# Side-chain swaps in an antibody Fv against the toxin RelE

The target was the bacterial addiction module toxin RelE: MRIIARSTLREFWQLHADAEQPLKAWFQDVRNLKWTSPADIKAIYANASILPNNRVVFNIKGNNYRIIVHVRYDLGIVFIRFVGTHQEYDNIEATTI

The starting Fv, with its heavy chain (HC) and light chain (LC) each numbered sequentially: VH: EVQLVQSGAEVKKPGSSVKVSCKASGGTFSNYIVSWVRQAPGQGLEWMGGYNSLIGIINYAQKFQGRVTITADESTSTAYMELSSLRSEDTAVYYCARLPRSSFLGIITPDSLIDYWGQGTLVTVSS VL: DIQMTQSPSSLSASVGDRVTITCRASQSDISEFNWYQQKPGKAPKLLIYDDILLQSGVPSRFSGSGSGTDFTLTISSLQPEDFATYYCQQVSDKTHTFGQGTKLEIK

In silico complex, binder last:
Amino acid sequence: MRIIARSTLREFWQLHADAEQPLKAWFQDVRNLKWTSPADIKAIYANASILPNNRVVFNIKGNNYRIIVHVRYDLGIVFIRFVGTHQEYDNIEATTI
Amino acid sequence: EVQLVQSGAEVKKPGSSVKVSCKASGGTFSNYIVSWVRQAPGQGLEWMGGYNSLIGIINYAQKFQGRVTITADESTSTAYMELSSLRSEDTAVYYCARLPRSSFLGIITPDSLIDYWGQGTLVTVSS
Amino acid sequence: DIQMTQSPSSLSASVGDRVTITCRASQSDISEFNWYQQKPGKAPKLLIYDDILLQSGVPSRFSGSGSGTDFTLTISSLQPEDFATYYCQQVSDKTHTFGQGTKLEIK
Repeated sequence: MRIIARSTLREFWQLHADAEQPLKAWFQDVRNLKWTSPADIKAIYANASILPNNRVVFNIKGNNYRIIVHVRYDLGIVFIRFVGTHQEYDNIEATTI
Repeated sequence: EVQLVQSGAEVKKPGSSVKVSCKASGGTFSNYIVSWVRQAPGQGLEWMGGYNSLIGIINYAQKFQGRVTITADESTSTAYMELSSLRSEDTAVYYCARLPRSSFLGIITPDSLIDYWGQGTLVTVSS
Repeated sequence: DIQMTQSPSSLSASVGDRVTITCRASQSDISEFNWYQQKPGKAPKLLIYDDILLQSGVPSRFSGSGSGTDFTLTISSLQPEDFATYYCQQVSDKTHTFGQGTKLEIK
């Protein structure tokens, strides 16, 4: 999958140093995967949440951090809509972000 | 409406310094990258340095390291670039720009996805 | 600093032509690639950000492509108002380096 935007991850781990290696690992894994449906994601990321409007929520470093993406399966693109702490996630609408 | 308004044109002697101001009206530099870019007559764009207010870091292009100082005053929404030890080849138009950013740590308004550029400041270095 | 090699340095084309401009980065770091248009006497204007995303108000004849170190700006059907100089830019955590520019002249 192509991932947009890489700088969003980098800016986050510059503020949260313990997220750097988990986010780099997530980025490398997703970059090397091909997703055609939500089932492809759940097959590898059993703890990912599949949401309406092609949104997916990933847990990073256990429950510490979350990524919300918008997946365009037709384009092979993953748009990063949010990266933050669990607490920051509770204040957003994942299906519309 | 966000506007970046730069200080006026300046004529400087070799060996002196210049300080260009860039004021954001109708907006802010907070949580954005402010970039300083120059363009000599008939030449391309040259990045000088930038201030990432989201993470509080200033970076300079290697060519200008030691001669350029970038500062900001958040209370007045004004960014500054000072270039010292001026030479004739420093004659250029100097731009400030606020780069767009994607959603991060919160809701970003539509104007946060727009790049804003100052009008440019001509600095002429001549004896 | 990451070096950006942009080509060609100048280009002449006719209205309706397909135009491509290329840019190569010296490193395949985690960075974003942008494309700018600059008309004489004006500040640069962002066209493409994050490699492929079209900026608001930019006509759909403009597109970005590429990944890693090799990036391309394409104008699918050149219009008279597209006479300008075009710049690529990489944005990493440290530097925001520009290419040398491509001057596009309309025949």

Every structure, and every gain, loss or tie, was estimated by computation rather than measured.

## Round 1: HC I55L and LC L53I

HC Ile55 in CDR-H2 and LC Leu53 in CDR-L2 had no assignable partners, because the starting design could not be placed reliably on RelE. Swapping each for its isomer gave a poorer predicted binder. Placement remained uncertain, so no contact explained the decline.

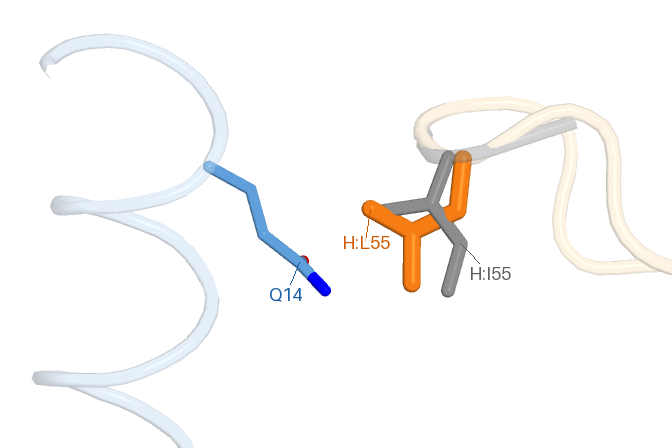
HC I55L near target Gln14, with the old binder laid onto the new pose (old side chain gray, new one orange, target residues blue). In every panel, a dashed line is a polar contact in that particular model; the text follows the consensus of the predictions, so the two can differ.

## Round 2: HC I55G/S102K

Again from the start, HC Ile55 lost its side chain and HC Ser102 in CDR-H3 gained a positive charge. The variant underperformed in silico. It too lacked a dependable pose from which to infer a cause.

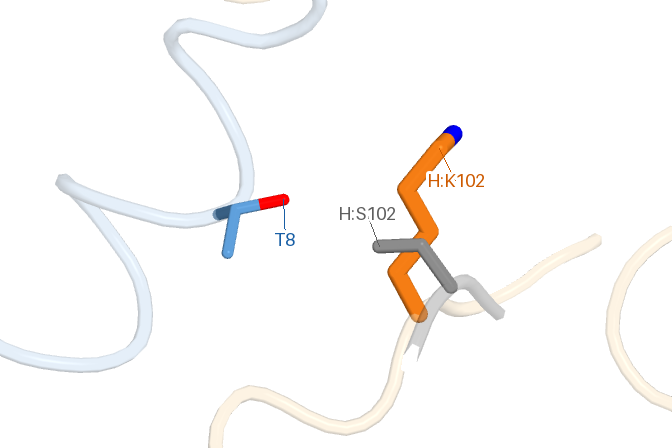
HC S102K beside target Thr8.

## Round 3: HC Y32H/I114R and LC S31D

These swaps replaced HC Tyr32 in CDR-H1, HC Ile114 in CDR-H3 and LC Ser31 in CDR-L1, none with known contacts. Together they were expected to enhance affinity, and the variant became the working design.

A credible pose emerged, with LC Asp31 forming salt bridges to target Arg6 and Arg10 and resting against target Ser7. Neither HC residue touched RelE consistently. A carboxylate suits two arginines one helical turn apart, making Asp31 a plausible contributor, although its effect was not isolated.

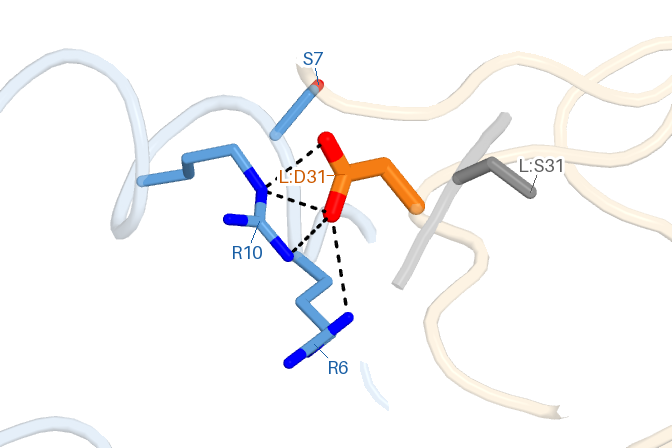
LC S31D with target Arg6, Ser7 and Arg10.

## Round 4: HC S103G and LC D31S

HC Ser103 in CDR-H3 had hydrogen-bonded to the backbone of target Ile80, while LC Asp31 held the two arginines. Replacing both was expected to reduce affinity sharply. The pose became unreliable again, perhaps because two separate polar anchors vanished at once.

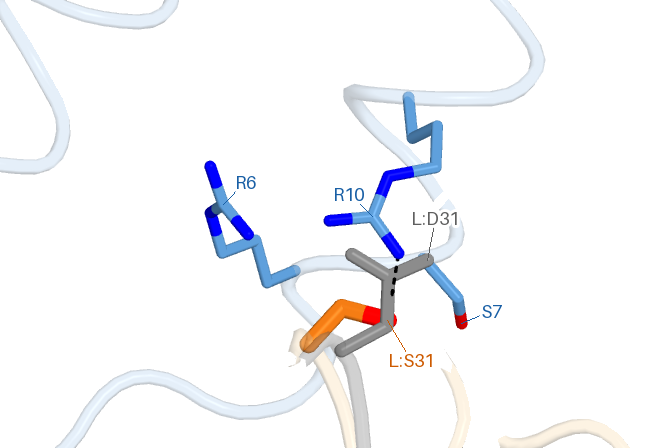
LC D31S with target Arg6, Ser7 and Arg10.

## Round 5: LC D31S/I52F

The same reversal of salt-bridging LC Asp31 accompanied enlargement of LC Ile52, a CDR-L2 residue lying against target Arg2 and Ile4. The result was a far poorer predicted binder with no trustworthy placement. The swap shared with round 4 suggested that the aspartate mattered, though phenylalanine might also have crowded the target strand.

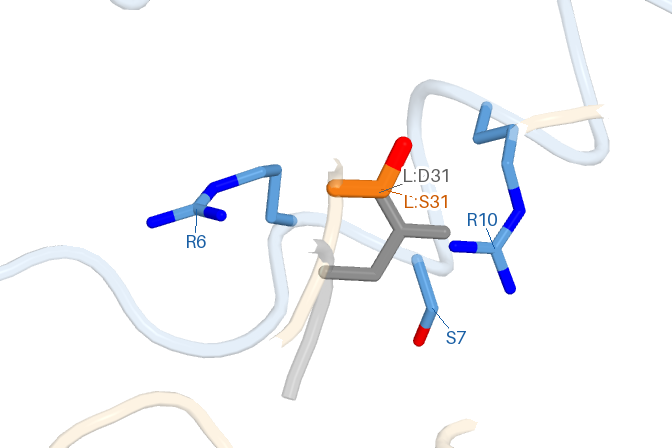
LC D31S beside target Arg6, Ser7 and Arg10.

## Round 6: HC T28S/L105G and LC S92G

HC Leu105 in CDR-H3 had grazed target Phe82 and Val83, whereas HC Thr28 in CDR-H1 and LC Ser92 in CDR-L3 had no regular partners. This combination underperformed in silico. The pose lost definition even with LC Asp31 present, possibly because the new glycines loosened the loops.

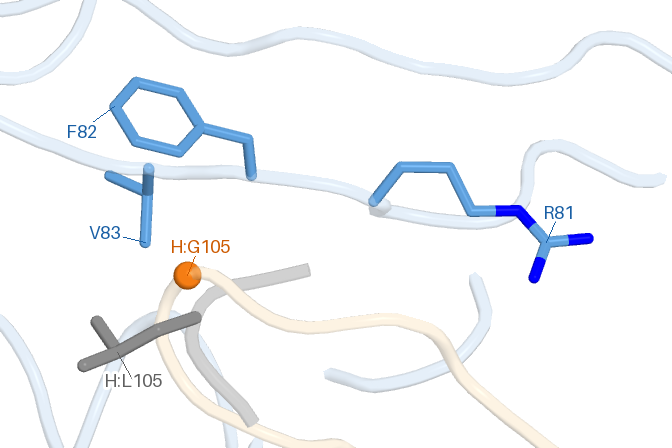
HC L105G with target Arg81, Phe82 and Val83.

## Round 7: HC I107K and LC F33L

Neither HC Ile107 in CDR-H3 nor LC Phe33 in CDR-L1 had made lasting contact with RelE. The pair of swaps outperformed the working design in silico and was carried forward.

The new residues also stayed off the target, but other contacts changed. HC Arg101 hydrogen-bonded to target Ser7, while approaching the like charge of target Arg10, and HC Phe104 met target Glu11. HC Ser103 lost its bond to target Ile80, and LC Asp29 lost salt bridges to target Arg6 and Arg10. This mixed exchange did not clearly explain the gain.

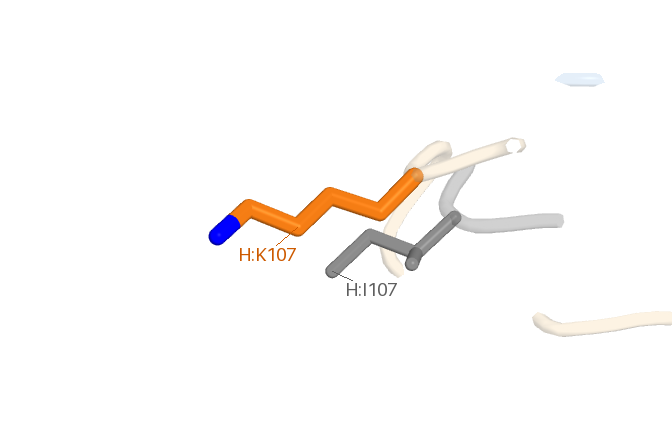
HC I107K, with no target residue near enough to draw.

## Round 8: HC S112D and LC V91I

HC Ser112 in CDR-H3 and LC Val91 in CDR-L3 likewise had no stable target partners. Swapping them was expected to reduce affinity. Their replacements gained none, while hydrogen bonds from HC Arg101 to target Ser7 and between the backbones of HC Gly106 and target Arg81 disappeared, suggesting an indirect disturbance of CDR-H3.

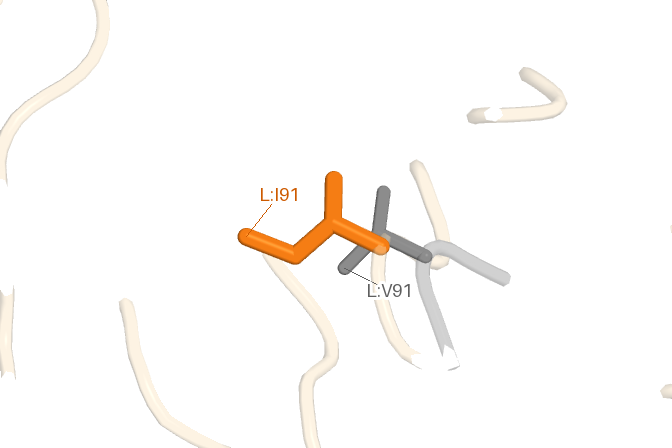
LC V91I, with no target residue within drawing range.

## Round 9: HC I108L and LC S92G

HC Ile108 in CDR-H3 had brushed target Arg81, and the backbone of LC Ser92 by now hydrogen-bonded to target Arg10. Predicted affinity was essentially unchanged, and the swaps were not kept.

HC Leu108 preserved the light touch, and LC Gly92 only skimmed target Arg10. LC Asp31 regained both arginine salt bridges, which the working design now lacked, while the new HC contacts from round 7 were lost. These changes may have cancelled out.

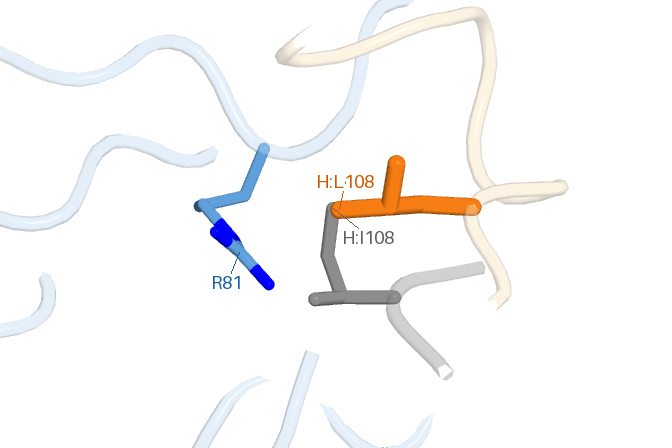
HC I108L beside target Arg81.

## Round 10: HC L105R and LC D31S

HC Leu105 had lightly touched target Arg81, Phe82 and Ile92, and LC Asp31 hydrogen-bonded to the backbone of target Arg6. A poorer predicted binder resulted. HC Arg105 found no steady partner, LC Ser31 made only glancing contacts, and HC Gly106 lost its backbone bond. Both swaps made the binder more positive near target arginines, a likely disadvantage.

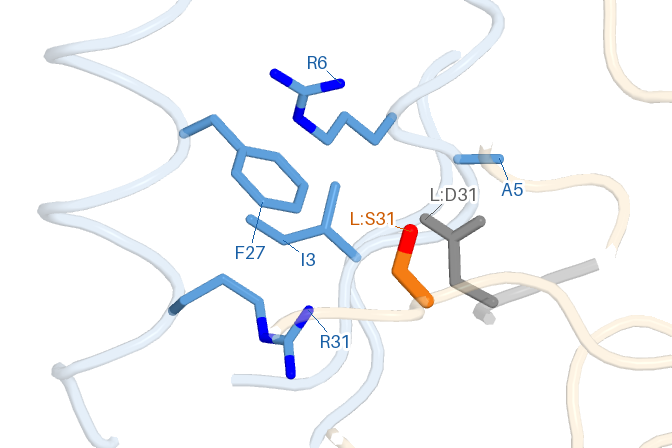
LC D31S with target Ile3, Ala5, Arg6, Phe27 and Arg31.

## Round 11: HC P100I and LC S92G

HC Pro100 in CDR-H3 had no consistent target contact, while LC Ser92 had its backbone bond to target Arg10. The variant was a better predicted binder and became the working design.

Neither new residue engaged RelE steadily, but the pose moved. LC Asp31 again bridged target Arg6 and Arg10, HC Ser103 hydrogen-bonded to target Thr8, and HC Arg101 left the vicinity of target Arg10. Altered loop flexibility may have allowed this. Since LC S92G had also appeared in a loss and a tie, glycine alone could not be credited.

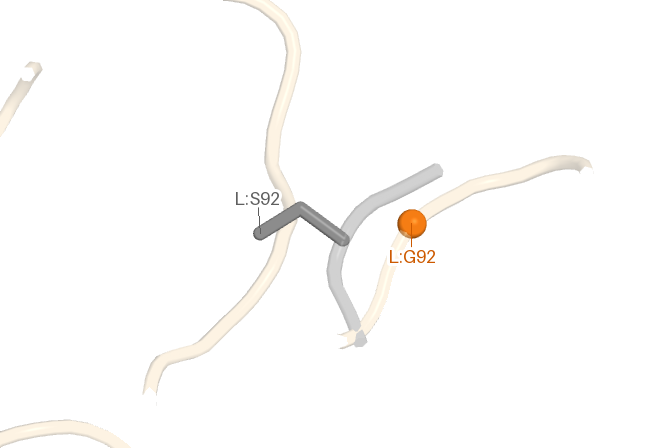
LC S92G, with the old binder laid onto the new pose and no target residue close enough to draw.

## Round 12: LC D31L/L53W

LC Asp31 had paired with target Arg6 and Arg10, and LC Leu53 lay against target Ile4 and Phe79. The two swaps were expected to reduce affinity. LC Leu31 offered only a backbone hydrogen bond to target Arg6, while LC Trp53 covered target Ile77 and Phe79. That packing apparently could not make up for the missing salt bridges.

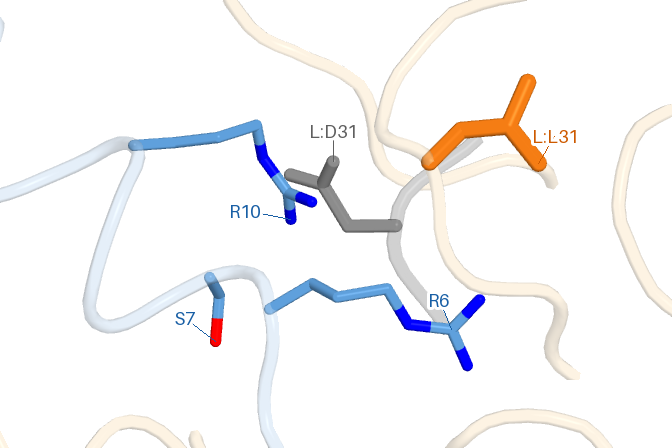
LC D31L with target Arg6, Ser7 and Arg10.

## Round 13: HC I55Y and LC D50Y

HC Ile55 had rested on target Glu11, Gln14 and Leu15, and LC Asp50 in CDR-L2 on target Ile4. With tyrosine at both positions, the design underperformed badly in silico.

Both rings kept those contacts, HC Tyr55 adding a bond to the backbone of target Glu11 and LC Tyr50 reaching target Phe79. However, the pose shifted, HC Asn52 lost its hydrogen bond to target Glu11, and LC Asp31 stopped packing against the arginines. The added bulk may have displaced more valuable interactions.

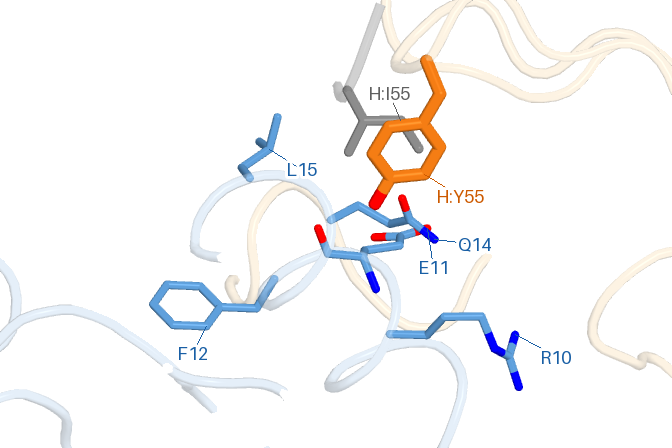
HC I55Y with target Arg10, Glu11, Phe12, Gln14 and Leu15.

## Round 14: LC I30Y/D31W

In CDR-L1, LC Ile30 had just reached target Arg6, next to the salt-bridging LC Asp31. Making both aromatic gave a much poorer predicted binder. LC Tyr30 packed against target Trp13, Lys24 and Phe27 and hydrogen-bonded to target Arg10 and Gln28, but LC Trp31 made only a backbone bond to target Arg6. Broader contact seemed a poor substitute for matched charges.

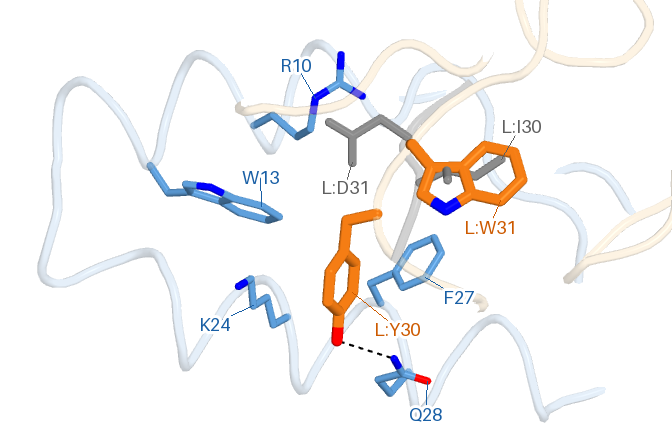
LC I30Y/D31W with target Arg10, Trp13, Lys24, Phe27 and Gln28, the old binder laid onto the new pose.

## Round 15: LC I30G/D51Q

LC Ile30 had skimmed target Arg6, and LC Asp51 in CDR-L2 formed a salt bridge with target Arg2. These swaps were expected to reduce affinity greatly. LC Gln51 kept only a hydrogen bond to that arginine, LC Gly30 made faint contacts, and LC Asp31 lost its bridge to target Arg6. Weaker charge pairing at two sites was a likely cause.

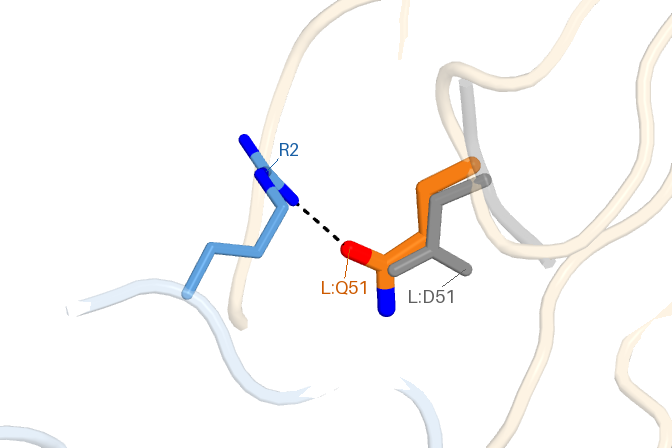
LC D51Q beside target Arg2.

## Round 16: LC E32I/D50Y/I52T

LC Glu32 in CDR-L1 had touched target Ala5 and hydrogen-bonded to target Arg6 and Ser7. LC Asp50 and Ile52 both lay on target Ile4, the latter also on target Arg2. The triple swap underperformed in silico.

In a shifted pose, LC Ile32 retained only target Ala5, LC Tyr50 added target Phe79, and LC Thr52 scarcely reached the target. Lost hydrogen bonds, thinner packing and a broken bridge from LC Asp31 to target Arg6 could each have contributed.

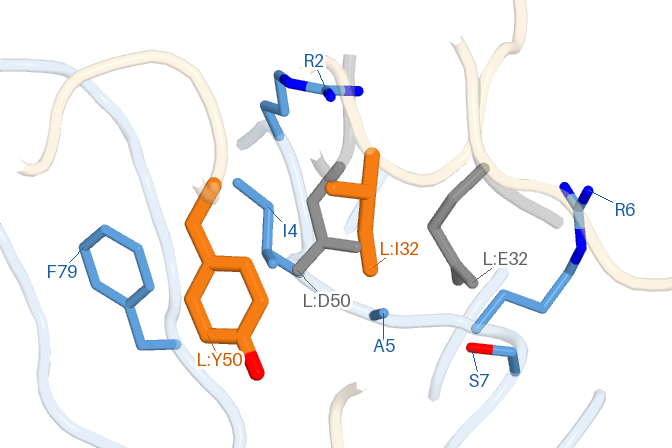
LC E32I/D50Y with target Arg2, Ile4, Ala5, Arg6, Ser7 and Phe79.

## Round 17: HC F104S and LC D93F

HC Phe104 in CDR-H3 had grazed target Thr8, Arg81 and Val83. LC Asp93 in CDR-L3 leaned on target Arg10 and hydrogen-bonded to target Gln14. Replacing them produced a far poorer predicted binder. HC Ser104 brushed only target Thr8, and LC Phe93 touched both former partners without the hydrogen bond. Losing either an acid beside an arginine or a ring that supported CDR-H3 might have been responsible.

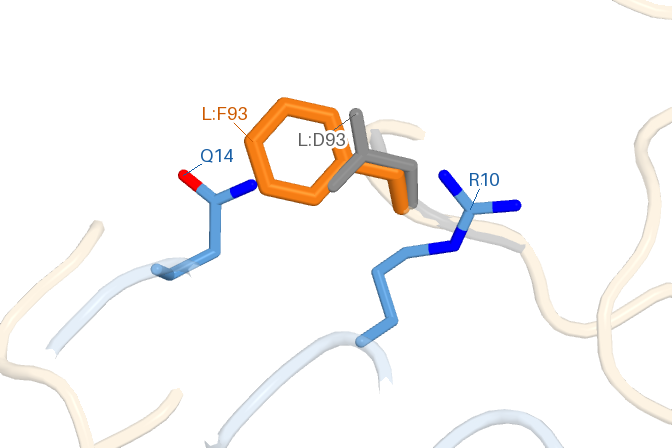
LC D93F with target Arg10 and Gln14.

## Round 18: HC L54F and LC E32L

HC Leu54 in CDR-H2 had pressed against target Glu11, and LC Glu32 held its hydrogen bonds to target Arg6 and Ser7. The variant outperformed the working design in silico and replaced it.

HC Phe54 stayed on target Glu11, and LC Leu32 found a hydrophobic partner in target Ile4. As the pose shifted, HC Phe104 packed against target Phe82 and made backbone-to-backbone hydrogen bonds with target Arg81 and Val83. This strand-like pairing may have outweighed the lost contacts. The similar LC E32I had different companions in round 16, so leucine was not shown to be superior.

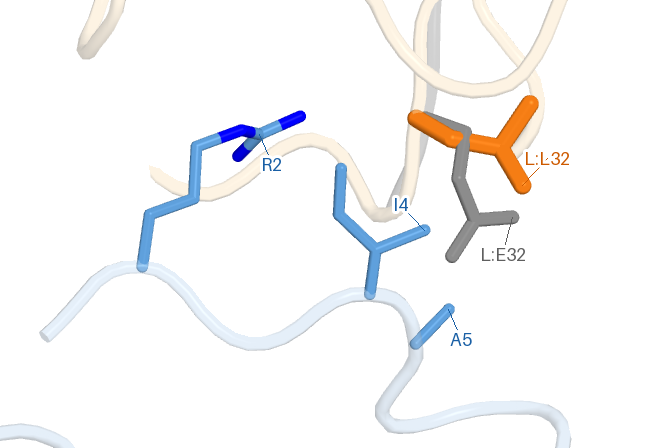
LC E32L with target Arg2, Ile4 and Ala5, the old binder laid onto the new pose.

## The resulting design

The round 18 variant was the best overall, a far better predicted binder than the start, with a confidently modelled interface. It carried HC Y32H/L54F/P100I/I107K/I114R and LC S31D/E32L/F33L/S92G.

Its sequence: VH: EVQLVQSGAEVKKPGSSVKVSCKASGGTFSNHIVSWVRQAPGQGLEWMGGYNSFIGIINYAQKFQGRVTITADESTSTAYMELSSLRSEDTAVYYCARLIRSSFLGKITPDSLRDYWGQGTLVTVSS VL: DIQMTQSPSSLSASVGDRVTITCRASQSDIDLLNWYQQKPGKAPKLLIYDDILLQSGVPSRFSGSGSGTDFTLTISSLQPEDFATYYCQQVGDKTHTFGQGTKLEIK

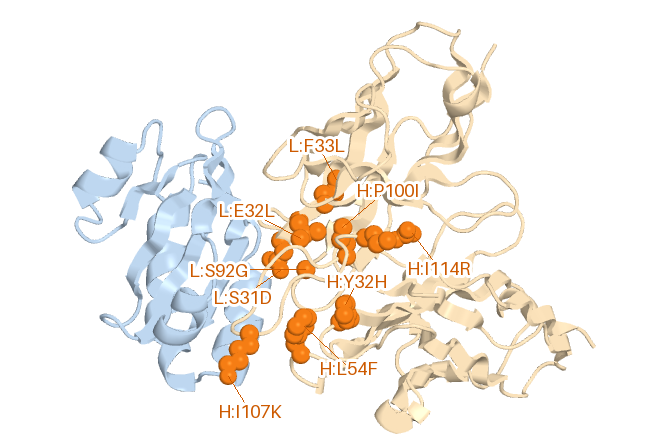
The whole final complex, with the target pale blue, the binder pale orange and side chains that differ from the start as orange spheres.

## What the predictions favored against RelE

The predictions favored acidic LC residues facing the target's arginines. In the final model, LC Asp29, Asp51 and Asp93 paired with target Arg31, Arg2 and Arg6, respectively. Aspartate at LC 31 had the most consistent support: every variant removing it did worse, though always alongside another swap. Its role depended on the pose, ending as a hydrogen-bond partner of target Ser7.

Hydrophobic LC Leu32, Ile52 and Leu53 suited the patch formed by target Ile4, Ile77 and Phe79. On the target helix, polar HC Asn52 and nonpolar HC Phe54 and Ile55 gathered around Glu11. HC residues 103 to 106 ran along target Ile80 to Val83, combining backbone hydrogen bonds with aromatic packing by HC Phe104, while HC Lys107 lay against target Glu88.

The predictions disfavored combinations that neutralized LC 31, 51 or 93, put tyrosine at LC 50, or stripped the hydrophobic side chains from HC 104 or 105. Extra bulk was no assurance of improvement, and swaps outside the interface could rearrange it, so each change was best judged by what happened across the whole binding site.